Scientist: The target is an HTH deoR-type domain-containing protein from Bacillales, and the binder is a nanobody of 121 residues.

The target sequence is: MLPKERRRWIELEIMNQGKVDIEKLSKQLNVSAMTIRRDLAELEKEGKVVRIYGGAIYPKSLIQETPYIEKKGKNIRQKKAIARRALEFIPKRANIILDSGTTTMEMAKLLKDREDLTIITNDIKIAAKLTESRLKLIVTGGELQNNVGTLYGWPTQEFLKNIHADIFFLGAHAVDIESGVTAPTFEKSFIKRLMIQAAETTWLLADSSKFNQKAFSFVCDLSILEGIITDSGLSKEEKNRYEDYVTICSVYGD

The starting nanobody is: QVQLVESGGGMVQPGGSLRLSCAASGFTVRSNGVHWVRRAPGKGPEWVSTIRGILGKISYADSVEGRFTISRDNAKNTLYLQMNSLKPEDTALYYCAKPGPFSRKGELDYWGQGTQVTVSS

Structure prediction before any mutation:
Amino acid sequence: MLPKERRRWIELEIMNQGKVDIEKLSKQLNVSAMTIRRDLAELEKEGKVVRIYGGAIYPKSLIQETPYIEKKGKNIRQKKAIARRALEFIPKRANIILDSGTTTMEMAKLLKDREDLTIITNDIKIAAKLTESRLKLIVTGGELQNNVGTLYGWPTQEFLKNIHADIFFLGAHAVDIESGVTAPTFEKSFIKRLMIQAAETTWLLADSSKFNQKAFSFVCDLSILEGIITDSGLSKEEKNRYEDYVTICSVYGD
Amino acid sequence: QVQLVESGGGMVQPGGSLRLSCAASGFTVRSNGVHWVRRAPGKGPEWVSTIRGILGKISYADSVEGRFTISRDNAKNTLYLQMNSLKPEDTALYYCAKPGPFSRKGELDYWGQGTQVTVSS
Repeated sequence: MLPKERRRWIELEIMNQGKVDIEKLSKQLNVSAMTIRRDLAELEKEGKVVRIYGGAIYPKSLIQETPYIEKKGKNIRQKKAIARRALEFIPKRANIILDSGTTTMEMAKLLKDREDLTIITNDIKIAAKLTESRLKLIVTGGELQNNVGTLYGWPTQEFLKNIHADIFFLGAHAVDIESGVTAPTFEKSFIKRLMIQAAETTWLLADSSKFNQKAFSFVCDLSILEGIITDSGLSKEEKNRYEDYVTICSVYGD
Repeated sequence: QVQLVESGGGMVQPGGSLRLSCAASGFTVRSNGVHWVRRAPGKGPEWVSTIRGILGKISYADSVEGRFTISRDNAKNTLYLQMNSLKPEDTALYYCAKPGPFSRKGELDYWGQGTQVTVSS
């Protein structure tokens, strides 16, 4: 059994049983206890388990905000594929709101050579990436959240209340059937809700690791979304469950 | 401001047909989910049908599937419900409704005044 397949087996076992024991796993999977500890350490780094004495348990924690530097390298292939897929939904000469985030950054990189679009964003990193482009670029203004690189606060809110856009590309921290789209702070969720209100349609960009997750603050129900653009990591059964509530657009080759 | 105005209700015999209309303003039916909901006398609201998004995904309650057809005319910004093979149990006040941007799962924030449908001999 490949290490990746073994980790997946352990993850599913924890999801089903609520906990696992190192010595039982060692016997079941015919590997050393040290190998199991190593697997649990990898799963803990991914947020899939919480290690305890002699084993691990299923995490019940909400998704928390992390610095940009910690996010920017994770799931990069998936983010690039999602970004390429998202370009297909952009009308000519559209006014587009790009949410803050690493997936929308990949969209911004692909849009650099366009000349027909207006891009509105509260992400200073996206703005910086596009300074040499020929796009019409509008930055919301507002207070800067250090280490995350987003603008928020009263000036951001007032700007967003007074604009209209064709499409909003929403970034996600967490998406779930029951809780909808959620964000780690009141500030982030409120800004995202204003962006939803400003746009004619909203697409969620979310790699598969964001599914079945909850964060602190409500952004929107899935029924508000035109669709979710994601990678191929959802099982057929998971995709079907979400399709009852929202259109799922998987990347090509899935 | 969001407004929804239903029309086309009336009295009809069992087996008959009616077509309801929902004129929308303050939003576009092309890009938003809009629902038909009915309330029978002495009962709570019952979801009937939905059409949503630019892709126009349609769904129906089991009690009306095969008999009712939801549609929309994006140019007129109007939602329709074609009701065929009507039964006495279809008697209700019919509303069109939509969620707001802050609605939770299953919540509908904007409602019309409703149009009465009565199915009786």

What does the site look like?

Colleague: It spans helices, strands and loops. The target offers acidic residues such as Glu178, Glu200, Glu226 and Glu243, alongside nonpolar ones such as Ile196, Trp203 and Phe218. Numbering runs sequentially along each chain, without an antibody scheme. All structures and binding effects here are predicted by computer, not measured in a laboratory.

Scientist: Take the start as the baseline, to be replaced whenever a candidate beats it. What do L55H and R104F do?

Colleague: They are predicted to be very harmful. In the baseline, CDR2's Leu55 grazes target Glu226 and Thr247, while CDR3's Arg104 rests against target Phe218. The candidate has no reliable placement on the target, so contacts cannot tell us which edit is responsible.

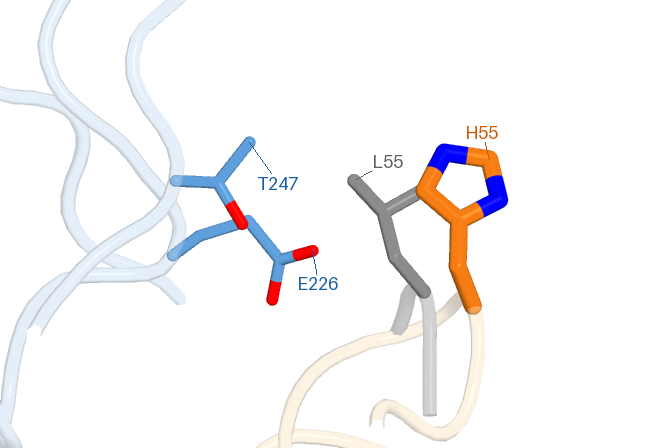
L55H is laid onto the baseline pose near target Glu226 and Thr247, with the old side chain gray, the new one orange and target residues blue. Each close-up shows one of several predicted models, with close polar atoms joined by dashes; the text goes by what most predictions agree on, which may be fewer bonds.

Scientist: What about F102M with K105Y?

Colleague: That candidate is far less likely to bind, by the model. Binder Phe102 lies against target Arg193 and Gln197, and binder Lys105 meets target Tyr245 and forms a salt bridge with Glu178. No dependable complex emerges after the edits. Tyrosine cannot supply the positive charge, which may be part of the cost.

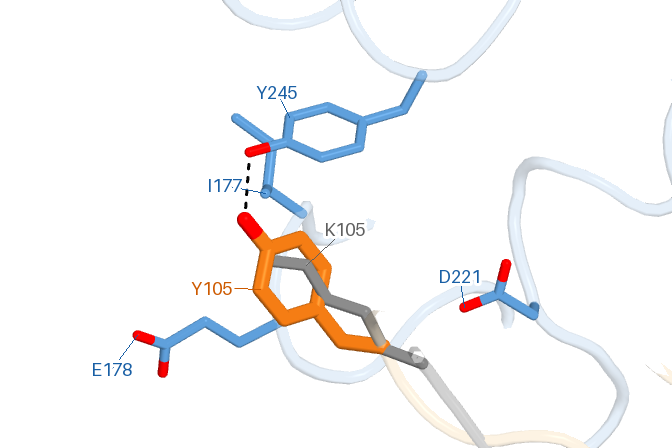
K105Y is shown with target Ile177, Glu178, Asp221 and Tyr245.

Scientist: And I54V with K105R?

Colleague: The pair is computed to be unfavorable. Binder Ile54 packs against target Glu226 and hydrogen-bonds to it through the backbone. Valine is a carbon shorter, and arginine keeps lysine's charge in a bulkier group. Fit may therefore matter, though the new pose is too uncertain to show it.

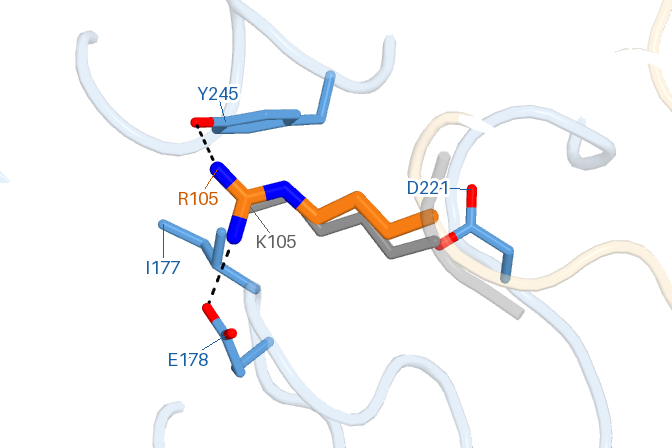
K105R appears beside target Ile177, Glu178, Asp221 and Tyr245.

Scientist: How do S31G and R104H fare?

Colleague: They are computed to be strongly unfavorable. Ser31 in CDR1 hydrogen-bonds to target Glu200 and touches Thr201. Glycine lacks its hydroxyl, and histidine has less reach than arginine toward target Phe218. Either could matter, but there is no trustworthy pose to inspect.

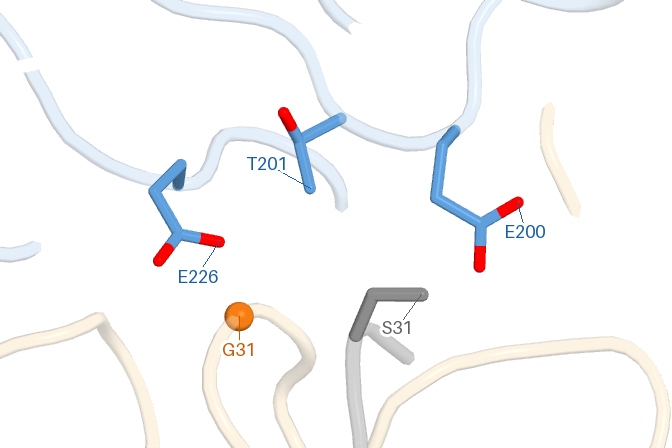
S31G is shown near target Glu200, Thr201 and Glu226.

Scientist: Suppose the edits are L55K and P101A.

Colleague: By the model, binding becomes much less likely. Binder Pro101 sits against target Gln197, and alanine offers less surface there, while lysine puts a charge at the lightly engaged binder position 55. The nanobody's placement is unresolved, leaving the cause open.

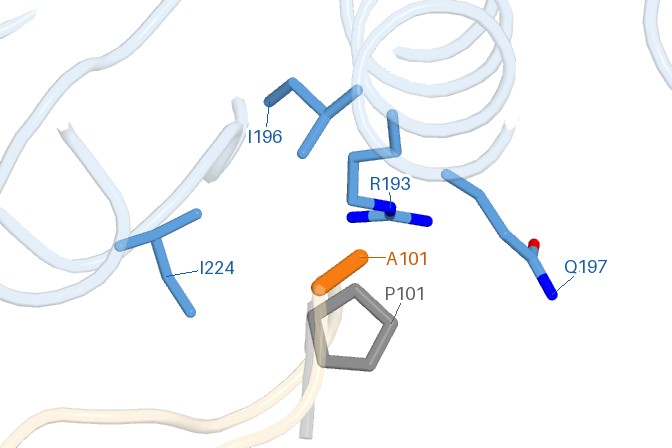
P101A is drawn with target Arg193, Ile196, Gln197 and Ile224.

Scientist: What happens with G100R and F102P?

Colleague: These are predicted to be very harmful. Binder Gly100 only brushes target Ile224, and arginine needs far more room. Proline removes the ring that lies on target Arg193 and restricts the backbone. A distorted CDR3 could explain why no convincing pose results.

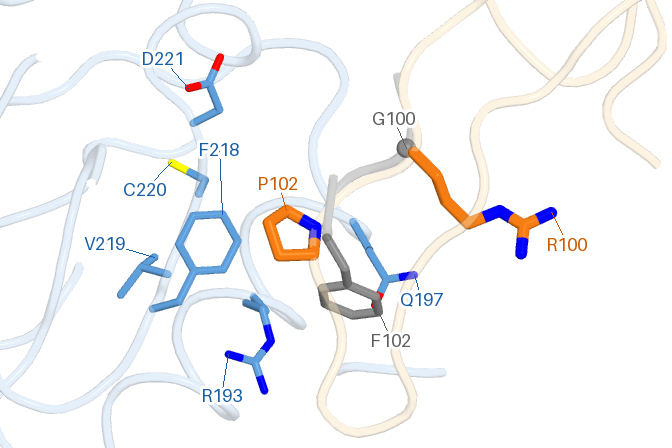
F102P and G100R are laid onto the baseline pose near target Arg193, Gln197, Phe218 and Asp221.

Scientist: And L55Y with P101L?

Colleague: This candidate is more likely to bind, by the model, and becomes the baseline. Binder position 55 trades faint contact with target Glu226 and Thr247 for faint contact with Phe89. Binder Leu101 keeps proline's contact with target Gln197, and its neighbor Phe102 gains packing against target Ile196. Replacing proline may let CDR3 settle onto that helix, but neither edit can be credited alone.

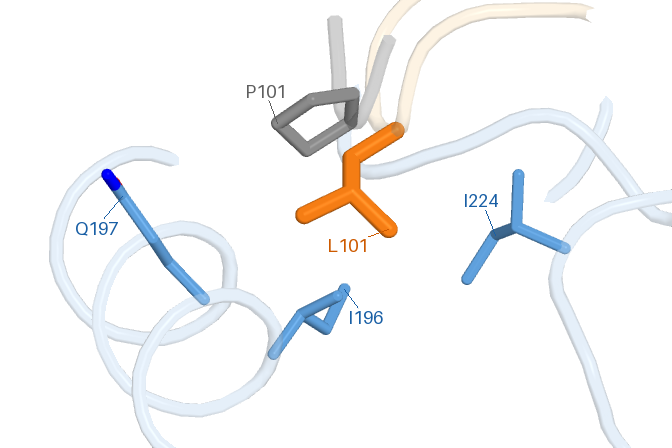
P101L is shown with target Ile196, Gln197 and Ile224.

Scientist: From there, what do G33Q and F102L do?

Colleague: They are predicted to be helpful, and both join the baseline. Binder Gly33 has no consistent partner, whereas glutamine reaches target Ser223. Binder Leu102 keeps the contact with target Arg193 but gives up Ile196, and binder Leu101 now covers both. Binder Ser31 also gains a hydrogen bond to the backbone of target Glu200. The benefit could come from glutamine's reach, the leucines' shared packing, or both.

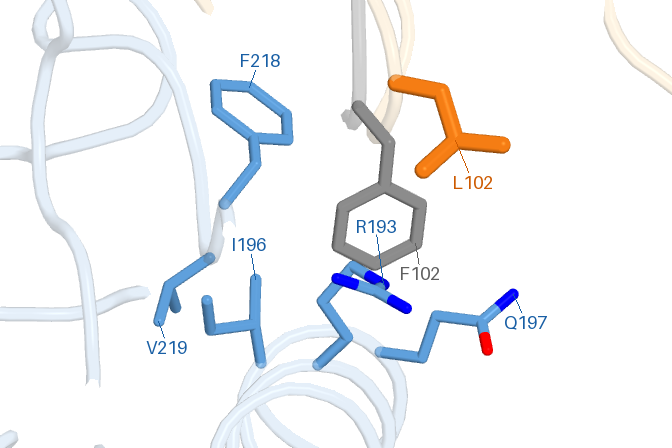
F102L appears among target Arg193, Ile196, Gln197, Phe218 and Val219.

Scientist: How about I54A and K105V?

Colleague: They are computed to be highly unfavorable. In this baseline, binder Ile54 lies against target Thr201 and Glu226. Binder Lys105 packs against target Ile177, Glu178 and Tyr245, keeps its salt bridge, and makes a backbone hydrogen bond to target Asp221. Shortening both side chains and removing the charge plausibly explains the lack of a settled pose.

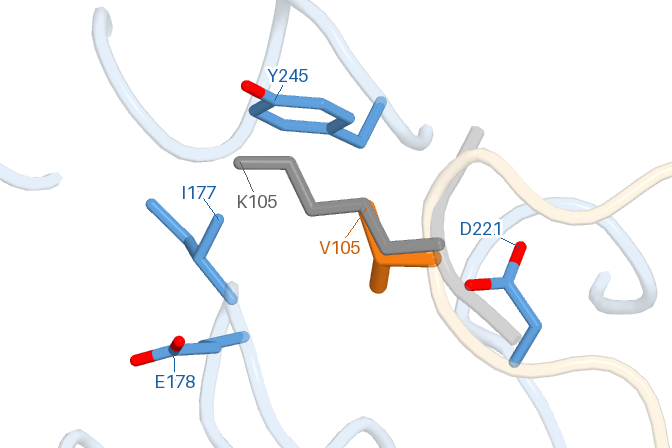
K105V is shown with target Ile177, Glu178, Asp221 and Tyr245.

Scientist: What of L101D with K105N?

Colleague: That nanobody is far less likely to bind, by the model, and cannot be placed reliably. Aspartate puts a charge where binder Leu101 covers target Arg193, Ile196 and Gln197, and burying charge is usually costly. Asparagine also cannot form the salt bridge to target Glu178.

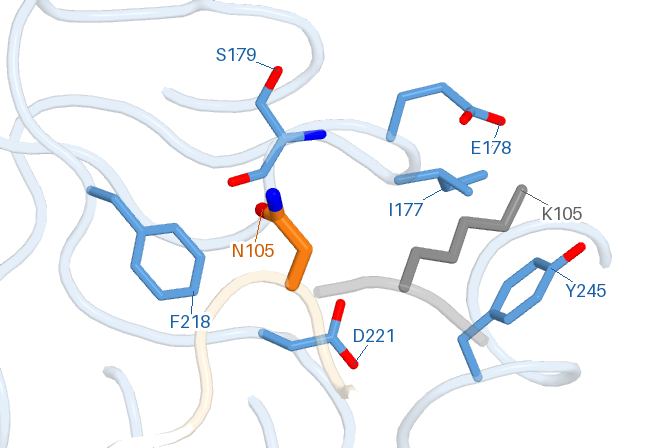
K105N is laid onto the baseline pose beside target Ile177, Glu178, Asp221 and Tyr245.

Scientist: And I54H with K105S?

Colleague: The combination is predicted to be very harmful. Histidine brings a polar ring to isoleucine's place against target Thr201 and Glu226, and serine has neither lysine's length nor its charge for target Glu178. These are possible reasons only, since the resulting arrangement is uncertain.

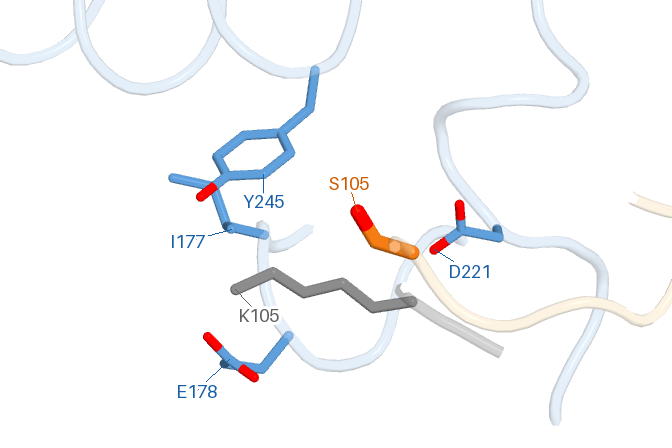
K105S is overlaid on the baseline pose with target Ile177, Glu178, Asp221 and Tyr245.

Scientist: What follows from G53K and L102N?

Colleague: Binding is much less likely, by the model, with no clear pose. Binder Gly53 skims target Glu226, and lysine might crowd that spot despite its complementary charge. Asparagine meanwhile replaces the nonpolar surface that binder Leu102 presents to target Arg193.

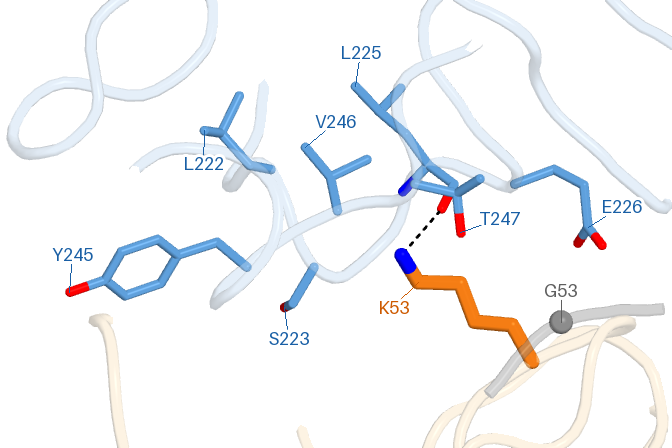
G53K is drawn near target Ser223, Glu226, Tyr245 and Thr247.

Scientist: How do S31K and K57H compare with the baseline?

Colleague: They are computed to be strongly unfavorable. Binder Lys31 touches target Glu200 and Thr201 and forms a salt bridge with Glu200, but the hydrogen bonds from binder Ser31 and Thr28 to that glutamate disappear. Binder Lys57 has a salt bridge to target Glu243 and a hydrogen bond to its backbone, whereas histidine merely grazes target Thr247. Binder Arg52 also shifts a hydrogen bond from the backbone of target Tyr245 to Thr247. The new charge pair apparently cannot repay those losses.

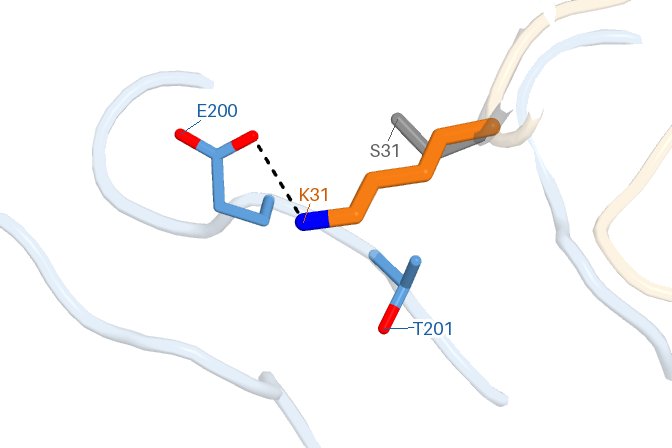
S31K is shown beside target Glu200 and Thr201.

Scientist: What about L102F with K105R?

Colleague: That pair is predicted to be harmful. Binder Phe102 regains target Ile196. Binder Arg105 retains lysine's packing and salt bridge, but hydrogen-bonds to target Tyr245 and drops the backbone bond to Asp221. Elsewhere, binder Ser31 loses its bond to the target backbone, binder Gln33 leaves target Ser223, and binder Lys57 loses its salt bridge. Bulkier CDR3 residues may fit locally while displacing the other loops.

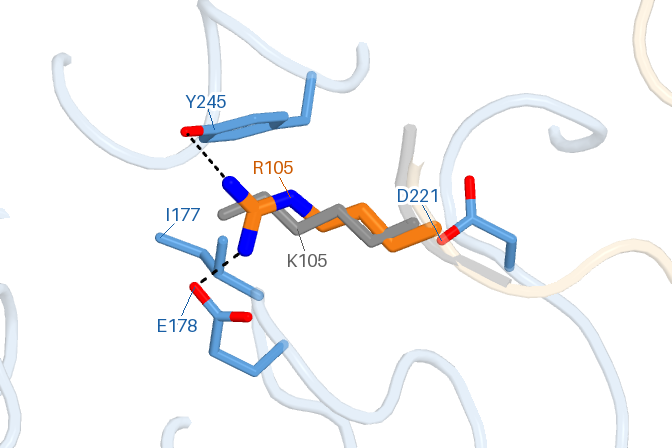
K105R is drawn with target Ile177, Glu178, Asp221 and Tyr245.

Scientist: And S31W with P99H?

Colleague: By the model, this candidate is far less likely to bind. Tryptophan puts a large ring where serine hydrogen-bonds to target Glu200. Binder Pro99 hardly meets target Ser223, but could help shape CDR3. Without a credible pose, those explanations stay tentative.

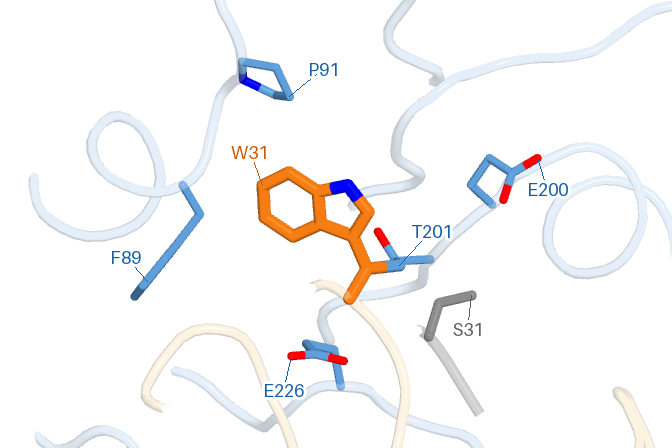
S31W appears near target Phe89, Glu200, Thr201 and Glu226.

Scientist: What do L101F and S103F do?

Colleague: They are computed to be very unfavorable. Binder Leu101 already fits against the target helix around Ile196, and binder Ser103 lightly touches target Phe218 and Asp221. The added rings may overcrowd the loop, although the complex is too poorly defined to confirm that.

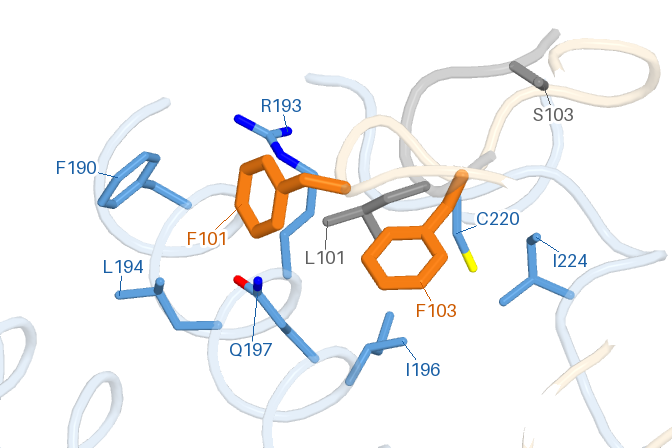
L101F and S103F are shown with target Arg193, Ile196, Gln197 and Ile224.

Scientist: How about T28N and Y55M?

Colleague: They are computed to be favorable, and both are kept. Binder Asn28 preserves threonine's hydrogen bond to target Glu200 and adds packing there. Binder Tyr55 by now rests on target Phe89 and Trp203. Methionine keeps only Trp203 of that pair, but adds a backbone hydrogen bond to target Glu226, perhaps because its flexibility lets CDR2 sit closer. The edits share the credit, which comes despite binder Ser31 losing its bond to the target backbone.

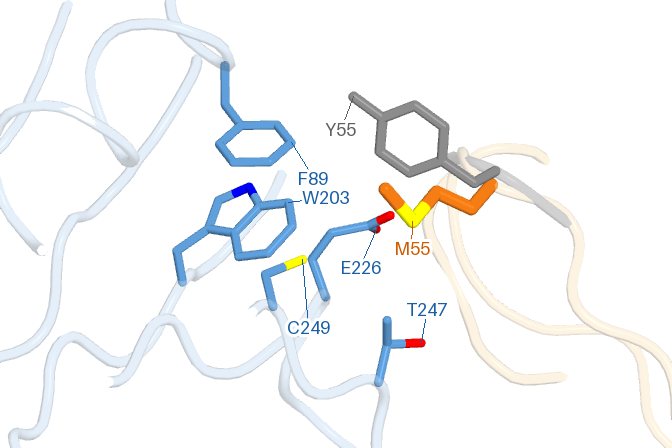
Y55M is drawn with target Phe89, Trp203, Glu226 and Thr247.

Scientist: Which candidate is best overall?

Colleague: That last one, which is far more likely to bind than the start, by the model, and has a confidently predicted interface. It carries T28N, G33Q, L55M, P101L and F102L.

Its sequence is: QVQLVESGGGMVQPGGSLRLSCAASGFNVRSNQVHWVRRAPGKGPEWVSTIRGIMGKISYADSVEGRFTISRDNAKNTLYLQMNSLKPEDTALYYCAKPGLLSRKGELDYWGQGTQVTVSS

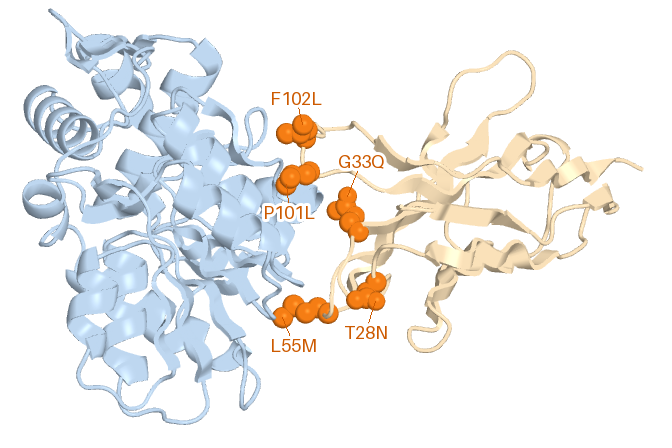
The whole final complex shows the target in pale blue and the binder in pale orange, with side chains that differ from the start as orange spheres.

Scientist: So what does this target want from a binder?

Colleague: The predictions favor lysines at binder positions 57 and 105, paired with target Glu243 and Glu178, and small, neutral hydrogen-bonding residues at 28 and 31 for target Glu200. They favor medium-sized nonpolar side chains for packing: leucines at 101 and 102 on the target helix bearing Arg193, isoleucine at 54 against target Thr201 and Glu226, and methionine at 55 against target Trp203. In support, binder Gln33 meets target Ser223, binder Arg104 lies on target Phe218, and binder Arg52 bonds to the target backbone at Glu243 and Tyr245.

They disfavor candidates that replace those lysines, even with arginine at 105, put polar residues at 101 or 102, or add bulk at 31, 53, 100 or 103. Because every candidate changes two positions, these preferences are inferred from combinations. Across them, the predictions favor new contacts that leave most of the existing interface in place.